Our target is uL22, a protein of the large ribosomal subunit, from Syntrophomonas wolfei subsp. wolfei. The site takes in its N-terminal strand, the face of a neighbouring helix and a few nearby strand and loop residues.

Here is the target sequence: MEARAIARYIRVSPFKARQVADLVRGKDTEEAMAILRYTNKKSAPLIRKVLQSAIANAEHNFDMDSNALVVSQIFIDEGPIVKRMRPRAYGRADVRRHRTSHITVVLREREVK

We start from this 84-residue minibinder: GGPPMTYDELAALLQRFIREALARRGVASQYDVTVEPAPDDPDLLPLIINVIVKEDASLTDAELYAIADESHAEVIRIDRERQQ

The predicted pose of the binder on its target:
């Protein structure tokens, strides 16, 4: 049994998000949450929200033991580039392109006996 | 046009569509799906899809993610049509 959280269309570049994702891959969820709390990067609070959602869903909705959860997988897929345009101007100098990411967190209970 | 759907309405609709797609494939008992809003950027309408994959789950990862992608695209289409 595993719990997955999939956040799509998050406004962070995949490259930057992967740097933070690498810090928490394989960690216990308690340690992963602590790492994300102390990491001063834009993607850290975004990844923390996805992780927090996965933990809450696993614990409260499906009776998994949150003390035994591990981030077994975390990956960042490239999403579409989103254009942001100023309304009343020509879009040349006012067109901004933002990379997006899809963040997937997979939690499993640690095999401990 | 009508007003845009709220994040809560979008989340509920996406949750329903994913659950229905799983049921149409005869695998609804193998997955527990919830969706919640994550409005970190209102321009992108971010949603978090939570899935518990049970041990008897029979879809490949690619099949599961395709269902999520197709359901999400349909929700966006409905929201845009409502606003026209």
């Amino acid at each position: 049994m595993e719990a997955r959280a999939i956040a799509r269309y998050i406004r962070v570049s995949p490259f930057k998000a992967r740097q933070v994702a690498d810090l928490v891959r394989g960690k216990d969820t308690e340690e992963a949450m602590a790492i994300l709390r102390y990491t001063n990067k834009k993607s850290a609070p975004l990844i923390r929200k996805v992780l927090q959602s996965a933990i809450a869903n696993a614990e409260h909705n499906f009776d998994m033991d949150s003390n035994a959860l591990v981030v077994s997988q975390i990956f960042i897929d490239e999403g579409p580039i989103v254009k942001r345009m100023r309304p009343r101007a020509y879009g040349r100098a006012d067109v901004r392109r933002h990379r997006t990411s899809h963040i997937t967190v997979v939690l499993r209970e640690r095999e401990v006996k | 046009g009508g007003p845009p759907m709220t994040y809560d309405e979008l989340a509920a609709l996406l949750q329903r569509f994913i659950r229905e797609a799983l049921a149409r494939r005869g695998v609804a008992s193998q997955y527990d799906v919830t969706v919640e809003p994550a409005p970190d950027d209102p321009d992108l309408l971010p949603l978090i899809i939570n899935v518990i994959v049970k041990e008897d789950a029979s879809l490949t990862d690619a099949e599961l993610y395709a269902i999520a992608d197709e359901s999400h695209a349909e929700v966006i289409r409905i929201d845009r049509e409502r606003q026209q």

Every structure and outcome that follows is a computed prediction, untested by experiment. Each mutant is made from, and compared with, the best design so far, which we call the parent.

We begin with Pro39Glu, in a binder loop. The starting design has no reliably placed complex, so we cannot say what the proline touches. The prediction is unchanged, and equally poor. The mutant also lacks a dependable position on the target, and we keep the starting design.

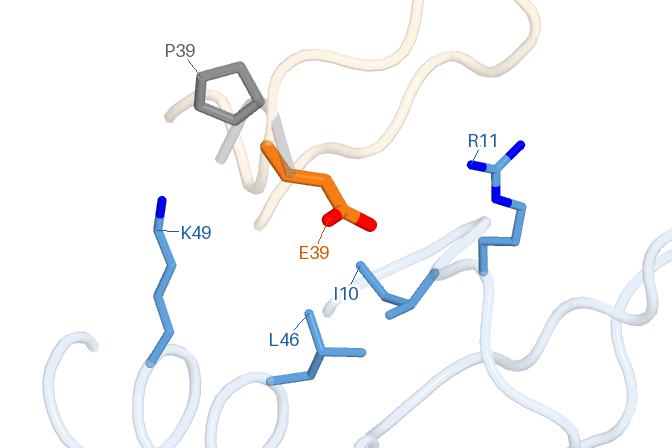
Pro39Glu is shown with the old side chain in gray, the new one in orange, and target Ile10, Arg11, Leu46 and Lys49 in blue. Only one of the repeated predictions is pictured each time, with dashes for its possible hydrogen bonds; the text counts only contacts that most of the models share.

Next comes Ile52Thr + Val53Lys, in the binder's second strand, again with no trustworthy contacts for the old residues. The result is a large predicted gain, and this becomes the parent. Thr52 hydrogen bonds to target Asn57 and Asn61. Lys53 pairs its backbone with target Glu2 and forms a salt bridge to it, although it also lies near the like charge of target Arg4. The attraction to Glu2 may help set the register of the two strands, but we cannot divide the credit between the mutations.

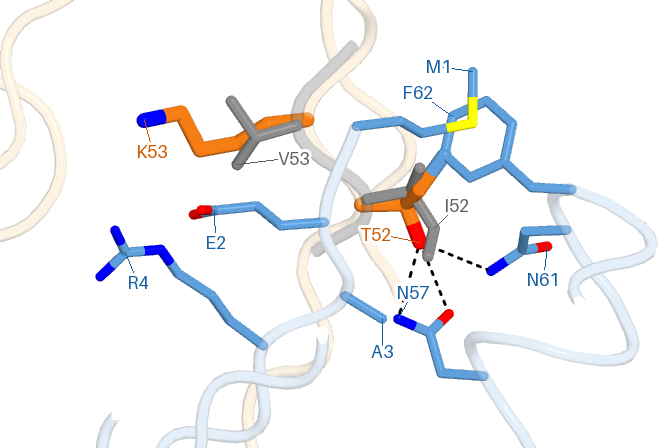
Ile52Thr + Val53Lys is shown with target Met1 through Arg4, Asn57, Asn61 and Phe62.

His72Glu takes us to the binder's second helix, where the histidine hydrogen bonds to target Arg8 and rests against both Arg8 and Tyr9. This mutation is predicted to destabilize the complex greatly, and the binder's placement becomes uncertain. Glutamate might seem a natural partner for arginine, but the ring's combination of flat packing and hydrogen bonding probably matters more here than an opposite charge.

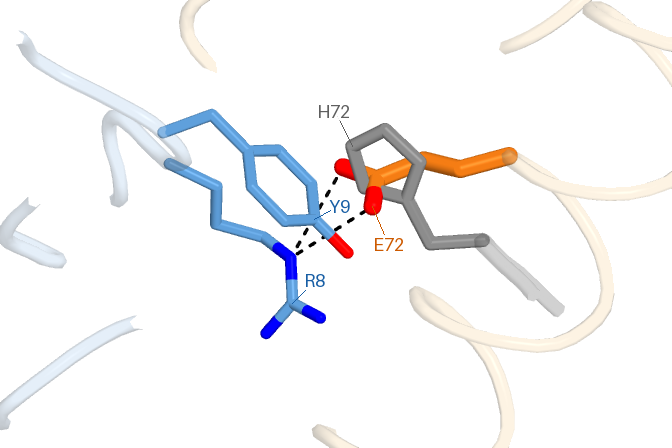
His72Glu appears beside target Arg8 and Tyr9.

Now consider Pro39Glu + Leu47Val + Thr52Ile. In the parent, Pro39 lies against target Lys49, Leu47 in the second strand pairs its backbone with target Arg8, and Thr52 bonds to the two target asparagines. We get a slight predicted gain, and all three mutations carry forward.

Glu39 hydrogen bonds to the backbone of target Arg11, Val47 keeps the pairing and adds packing against Arg8, and Ile52 meets target Met1, Ala3 and Asn57. Nearby, binder Ala38 and Ile48 pick up target Lys49 and binder Pro46 picks up Tyr9, while binder Asp40 and Leu44 let go of Arg11. Valine and isoleucine both suit strands, which may help, though no single mutation is isolated.

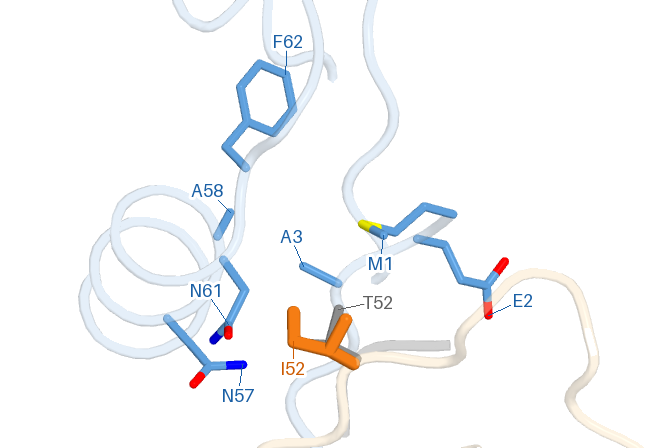
Thr52Ile is shown among target residues including Met1, Ala3, Asn57, Asn61 and Phe62.

In Glu39Ser + Ile48Tyr, we replace the glutamate that reaches target Arg11 and a second-strand isoleucine nestled among target Ala7, Lys49, Val50 and Ser53. The predicted loss is large, with no reliable arrangement left to inspect. A tyrosine may fit poorly in that space between the target's strand and helix, though the serine could contribute too.

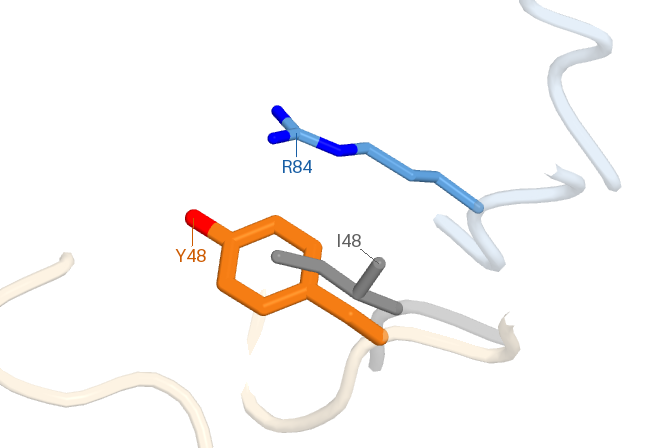
Ile48Tyr is shown with target Arg84, the parent binder overlaid on the mutant's pose.

Ile49Ala + Val51Ile changes two second-strand residues whose backbones pair with target Ile6 and Arg4, respectively. Together they are predicted to destabilize the complex severely, and the docking is no longer credible. Backbone hydrogen bonds need no particular side chain, so the effect may be indirect: alanine favors strands less, and either change of size could disturb the packing that holds this strand in shape.

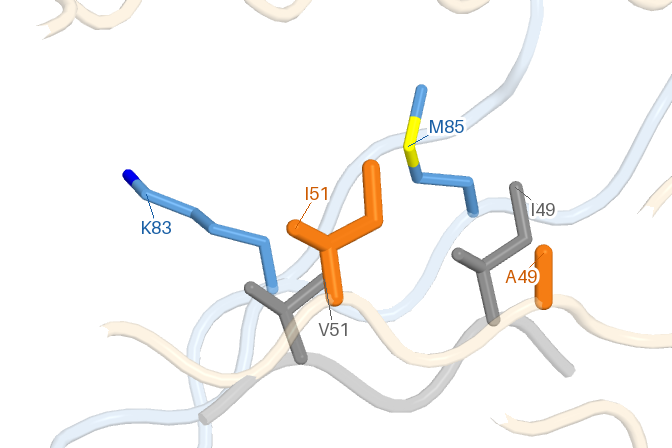
Ile49Ala + Val51Ile is shown with target Lys83 and Met85, the parent binder overlaid on the mutant's pose.

Take Asn50Trp + Ile52Asn + Tyr65Gln. On the binder's strand, Asn50 hydrogen bonds to target Ser53, and Ile52 contacts target Met1, Ala3 and Asn57. From the second helix, Tyr65 bonds to target Arg4 and leans on Ile6. This is a large predicted loss, and the new contacts cannot be trusted. Plausibly, adding bulk at a small polar contact while removing two packing surfaces costs too much, but the individual shares are unknown.

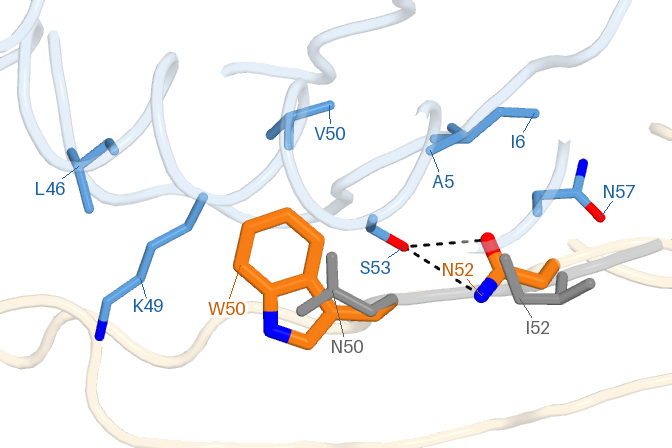
Asn50Trp + Ile52Asn is shown with target residues including Ile6, Ser53 and Asn57, the parent binder overlaid on the mutant's pose.

Leu45Phe alters a binder loop residue that only grazes target Tyr9. The prediction is essentially neutral, and the parent stays. Phenylalanine makes the same glancing contact, and binder Asn50 loses its packing against target Ser53. Position 45 seems too peripheral for a ring to add anything.

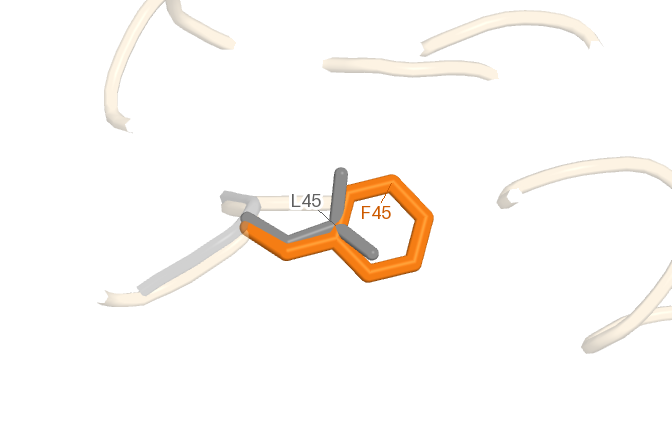
Leu45Phe is shown with no target residue near enough to draw.

Thr34Ile + Leu44Trp + Asp61Gln spans three parts of the binder. Thr34, in the first strand, brushes target Asn57; Leu44, in the loop, sits against target Tyr9 and Val82; and Asp61, in the second helix, forms a salt bridge with target Arg4. The combination is predicted to destabilize the complex strongly.

Ile34 remains marginal. Trp44 adds packing against target Arg11 and Arg84 and a hydrogen bond to the Tyr9 backbone, while Gln61 holds Arg4 by a hydrogen bond alone. Losing the salt bridge, along with some contacts from binder Glu39, Asn50 and Ile52, may outweigh what the tryptophan adds.

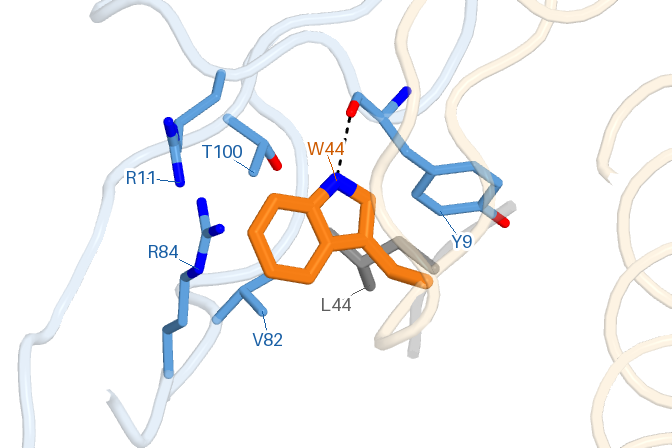
Leu44Trp is shown with target Tyr9, Arg11, Val82, Arg84 and Thr100.

With Glu39Tyr + Val47Asp, we change the glutamate bonded to the backbone of target Arg11 and the valine that pairs with and lies against target Arg8. A large predicted loss follows, leaving the binder without a well-defined position. Aspartate is a poor strand former and may undermine the pairing despite the nearby arginine, although we cannot rule out the tyrosine.

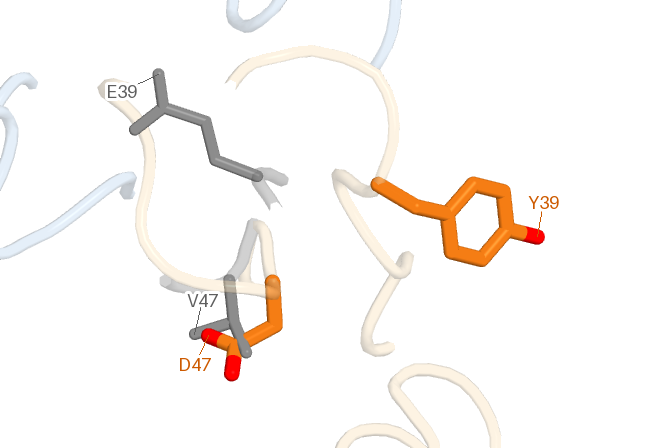
Glu39Tyr + Val47Asp is shown with the parent binder overlaid on the mutant's pose and no target residue near enough to draw.

We turn to Leu44Gly + Lys53Val + Asp69Leu. Leu44 contacts target Tyr9 and Val82, Lys53 pairs with target Glu2, and Asp69, in the second helix, makes a salt bridge to target Arg8. Here the predicted loss is large. The binder sits differently, with Val53 against target Lys83, Leu69 against target Pro87 and Gly91, and Gly44 just skimming Pro87. Removing three separate supports probably makes the original arrangement unfavorable.

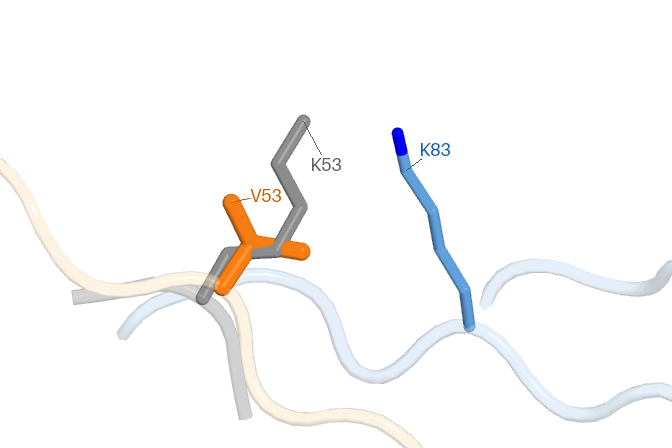
Lys53Val is shown with target Lys83, the parent binder overlaid on the mutant's pose.

Lys53Tyr changes only the lysine, which lies against target Glu2 and close to the positive charge of target Arg4. It is predicted to destabilize the complex. Tyrosine retains the backbone pairing and adds packing and a hydrogen bond to Arg4. Elsewhere, binder Thr34 gains a bond to target Asn57, and binder Ile52 loses target Met1. These contacts do not readily explain the loss; perhaps a positive charge near Glu2 is worth more than the added surface.

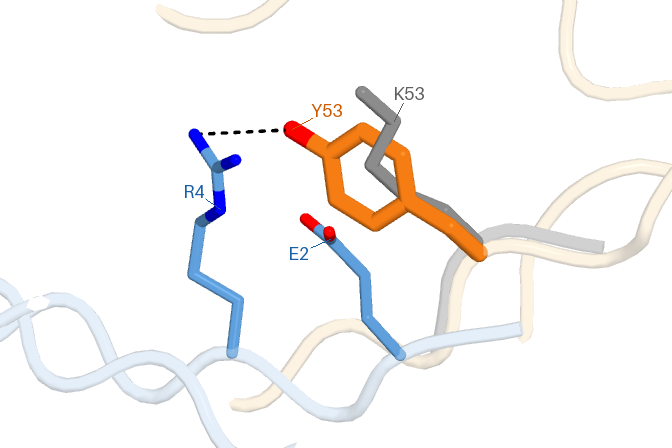
Lys53Tyr appears with target Glu2 and Arg4.

Ala38Ser adds a hydroxyl to a binder loop residue whose backbone hydrogen bonds to target Lys49. It is predicted to stabilize the complex slightly, and becomes the parent. Serine keeps the same backbone bond, while binder Glu39 loses its bond to target Arg11. The contacts offer no clear reason for the gain.

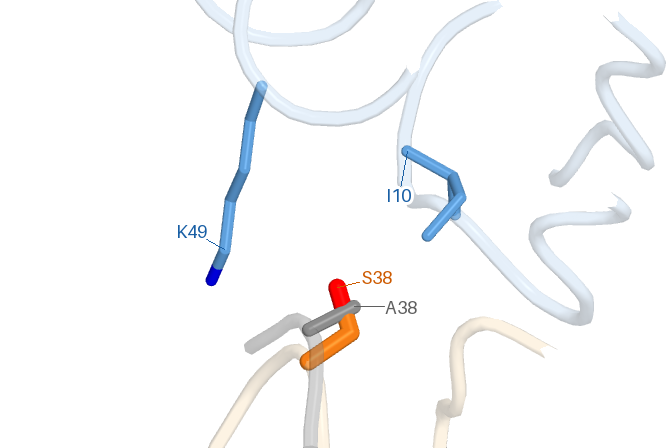
Ala38Ser appears with target Ile10 and Lys49.

In Ser38Trp + Pro46Gln + Ile48Tyr, we replace that serine, the loop proline resting on target Tyr9, and the isoleucine between the target's strand and helix. The outcome is a large predicted loss. Trp38 now contacts target Ala7, Ile10, Leu46, Lys49 and Val50, and Gln46 bonds to the Tyr9 backbone. Tyr48 keeps target Val50 and Ser53 but loses Ala7 and Lys49. The loop gains salt bridges to target Lys49 and Arg11 while giving up one to Arg84. Both mutants carrying Tyr48 fare badly, suggesting a poor fit, though neither tests it alone.

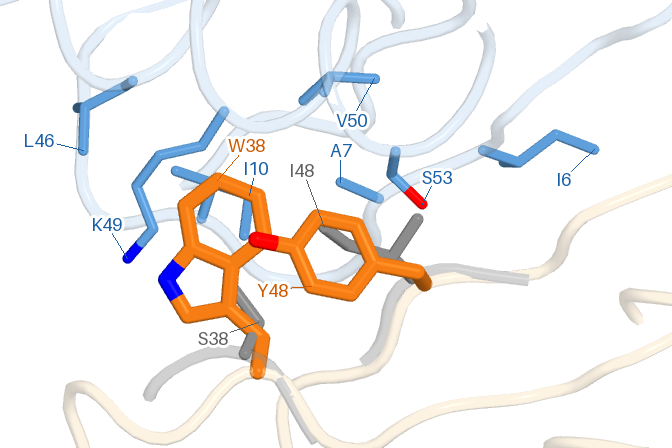
Ser38Trp + Ile48Tyr is shown with target residues including Ala7, Ile10, Leu46, Lys49, Val50 and Ser53.

Val47Ser + Ile49Ala + Ile52Thr runs along the second strand. In this parent, Val47 and Ile49 pair with the target backbone and both press against target Arg8, while Ile52 contacts target Ala3, Asn57 and Phe62. The trio is predicted to destabilize the complex greatly, and no dependable placement emerges. An earlier parent accommodated Thr52, so suspicion falls more on positions 47 and 49, where the smaller side chains probably weaken both strand shape and packing.

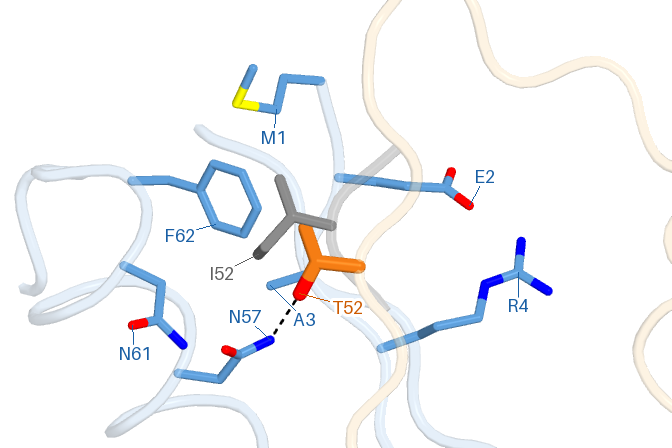
Ile52Thr is shown with target Met1 through Arg4, Asn57, Asn61 and Phe62.

Now look at Glu39Ala + His72Tyr + Glu74Arg. Glu39 makes only faint contacts in this parent, His72 engages target Arg8 and Tyr9, and Glu74, on the same helix, has no consistent target partner. We see a large predicted loss. Tyr72 keeps Tyr9 but loses Arg8, Ala39 grazes target Lys49, and Arg74 finds no steady contact. The binder loop also trades some partners. Together with His72Glu, this suggests that the histidine's hold on Arg8 matters, although the other mutations may contribute.

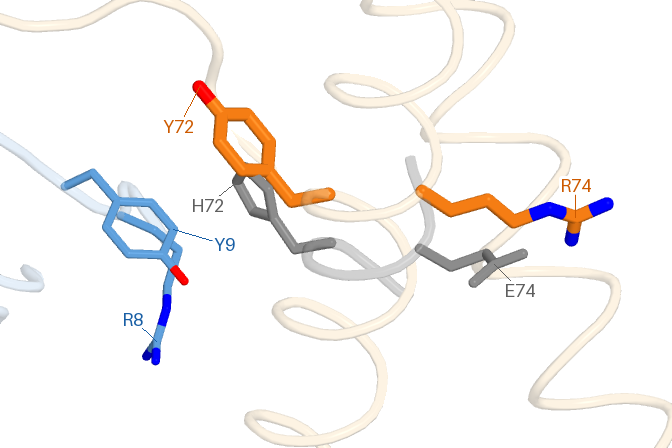
His72Tyr + Glu74Arg is shown with target Arg8 and Tyr9.

Lys53Val + Glu55Pro replaces the lysine paired with target Glu2 and a loop glutamate that just reaches target Met1. The predicted loss is large, and the binder's position becomes unreliable. Every replacement of Lys53 has accompanied a loss, consistent with a useful role for its side chain, but proline could also distort the backbone just beyond the strand.

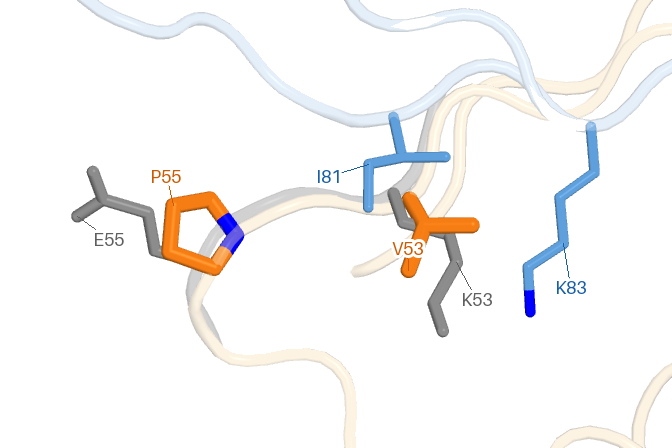
Lys53Val + Glu55Pro is shown with target Ile81 and Lys83, the parent binder overlaid on the mutant's pose.

The best design overall is therefore the parent we obtained with Ala38Ser. It differs from the start by Ala38Ser + Pro39Glu + Leu47Val + Val53Lys, with position 52 back at isoleucine. That amounts to a large predicted gain and a confidently modelled interface.

Its sequence is: GGPPMTYDELAALLQRFIREALARRGVASQYDVTVEPSEDDPDLLPVIINVIKKEDASLTDAELYAIADESHAEVIRIDRERQQ

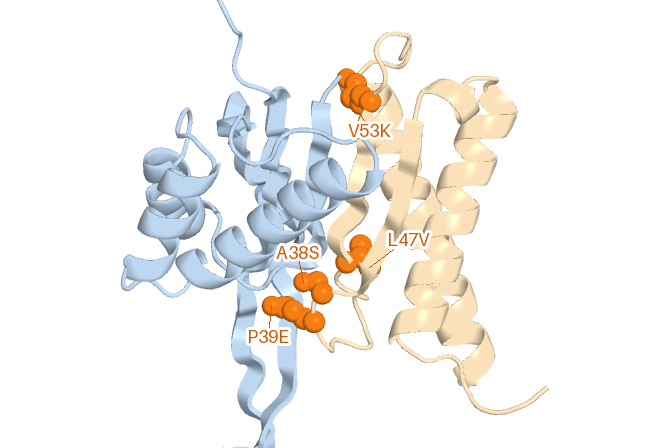
The whole final complex is shown with the target in pale blue, the binder in pale orange, and side chains that differ from the start as orange spheres.

So what does this target want? The predictions favor a binder strand paired with its N-terminal strand, with binder positions 47, 49, 51 and 53 bonding to the backbones of target Arg8, Ile6, Arg4 and Glu2. They favor branched, strand-forming hydrophobic residues along it: Val47, Ile49, Val51, and Ile48 tucked against the target helix. Binder Asn50 supplies a small polar partner for target Ser53, position 52 accommodates isoleucine or threonine, and lysine is the best residue tried at 53.

Around that strand, the favored design meets the target's arginines with acids: binder Asp61 with Arg4, Asp69 with Arg8, and Asp41 and Asp43 with Arg84. Binder His72 and Tyr65 combine ring packing with hydrogen bonds, while binder Leu44 and Pro46 cover target Tyr9. Serine has a slight edge over alanine at 38.

The predictions argue against replacing His72 or Lys53. Less directly, since these mutations come in groups, they disfavor small or polar residues at 47 and 49, bulky rings at 48 and 50, and removing the helix's aspartates. Extra contact from a large side chain does not, on its own, promise a predicted gain.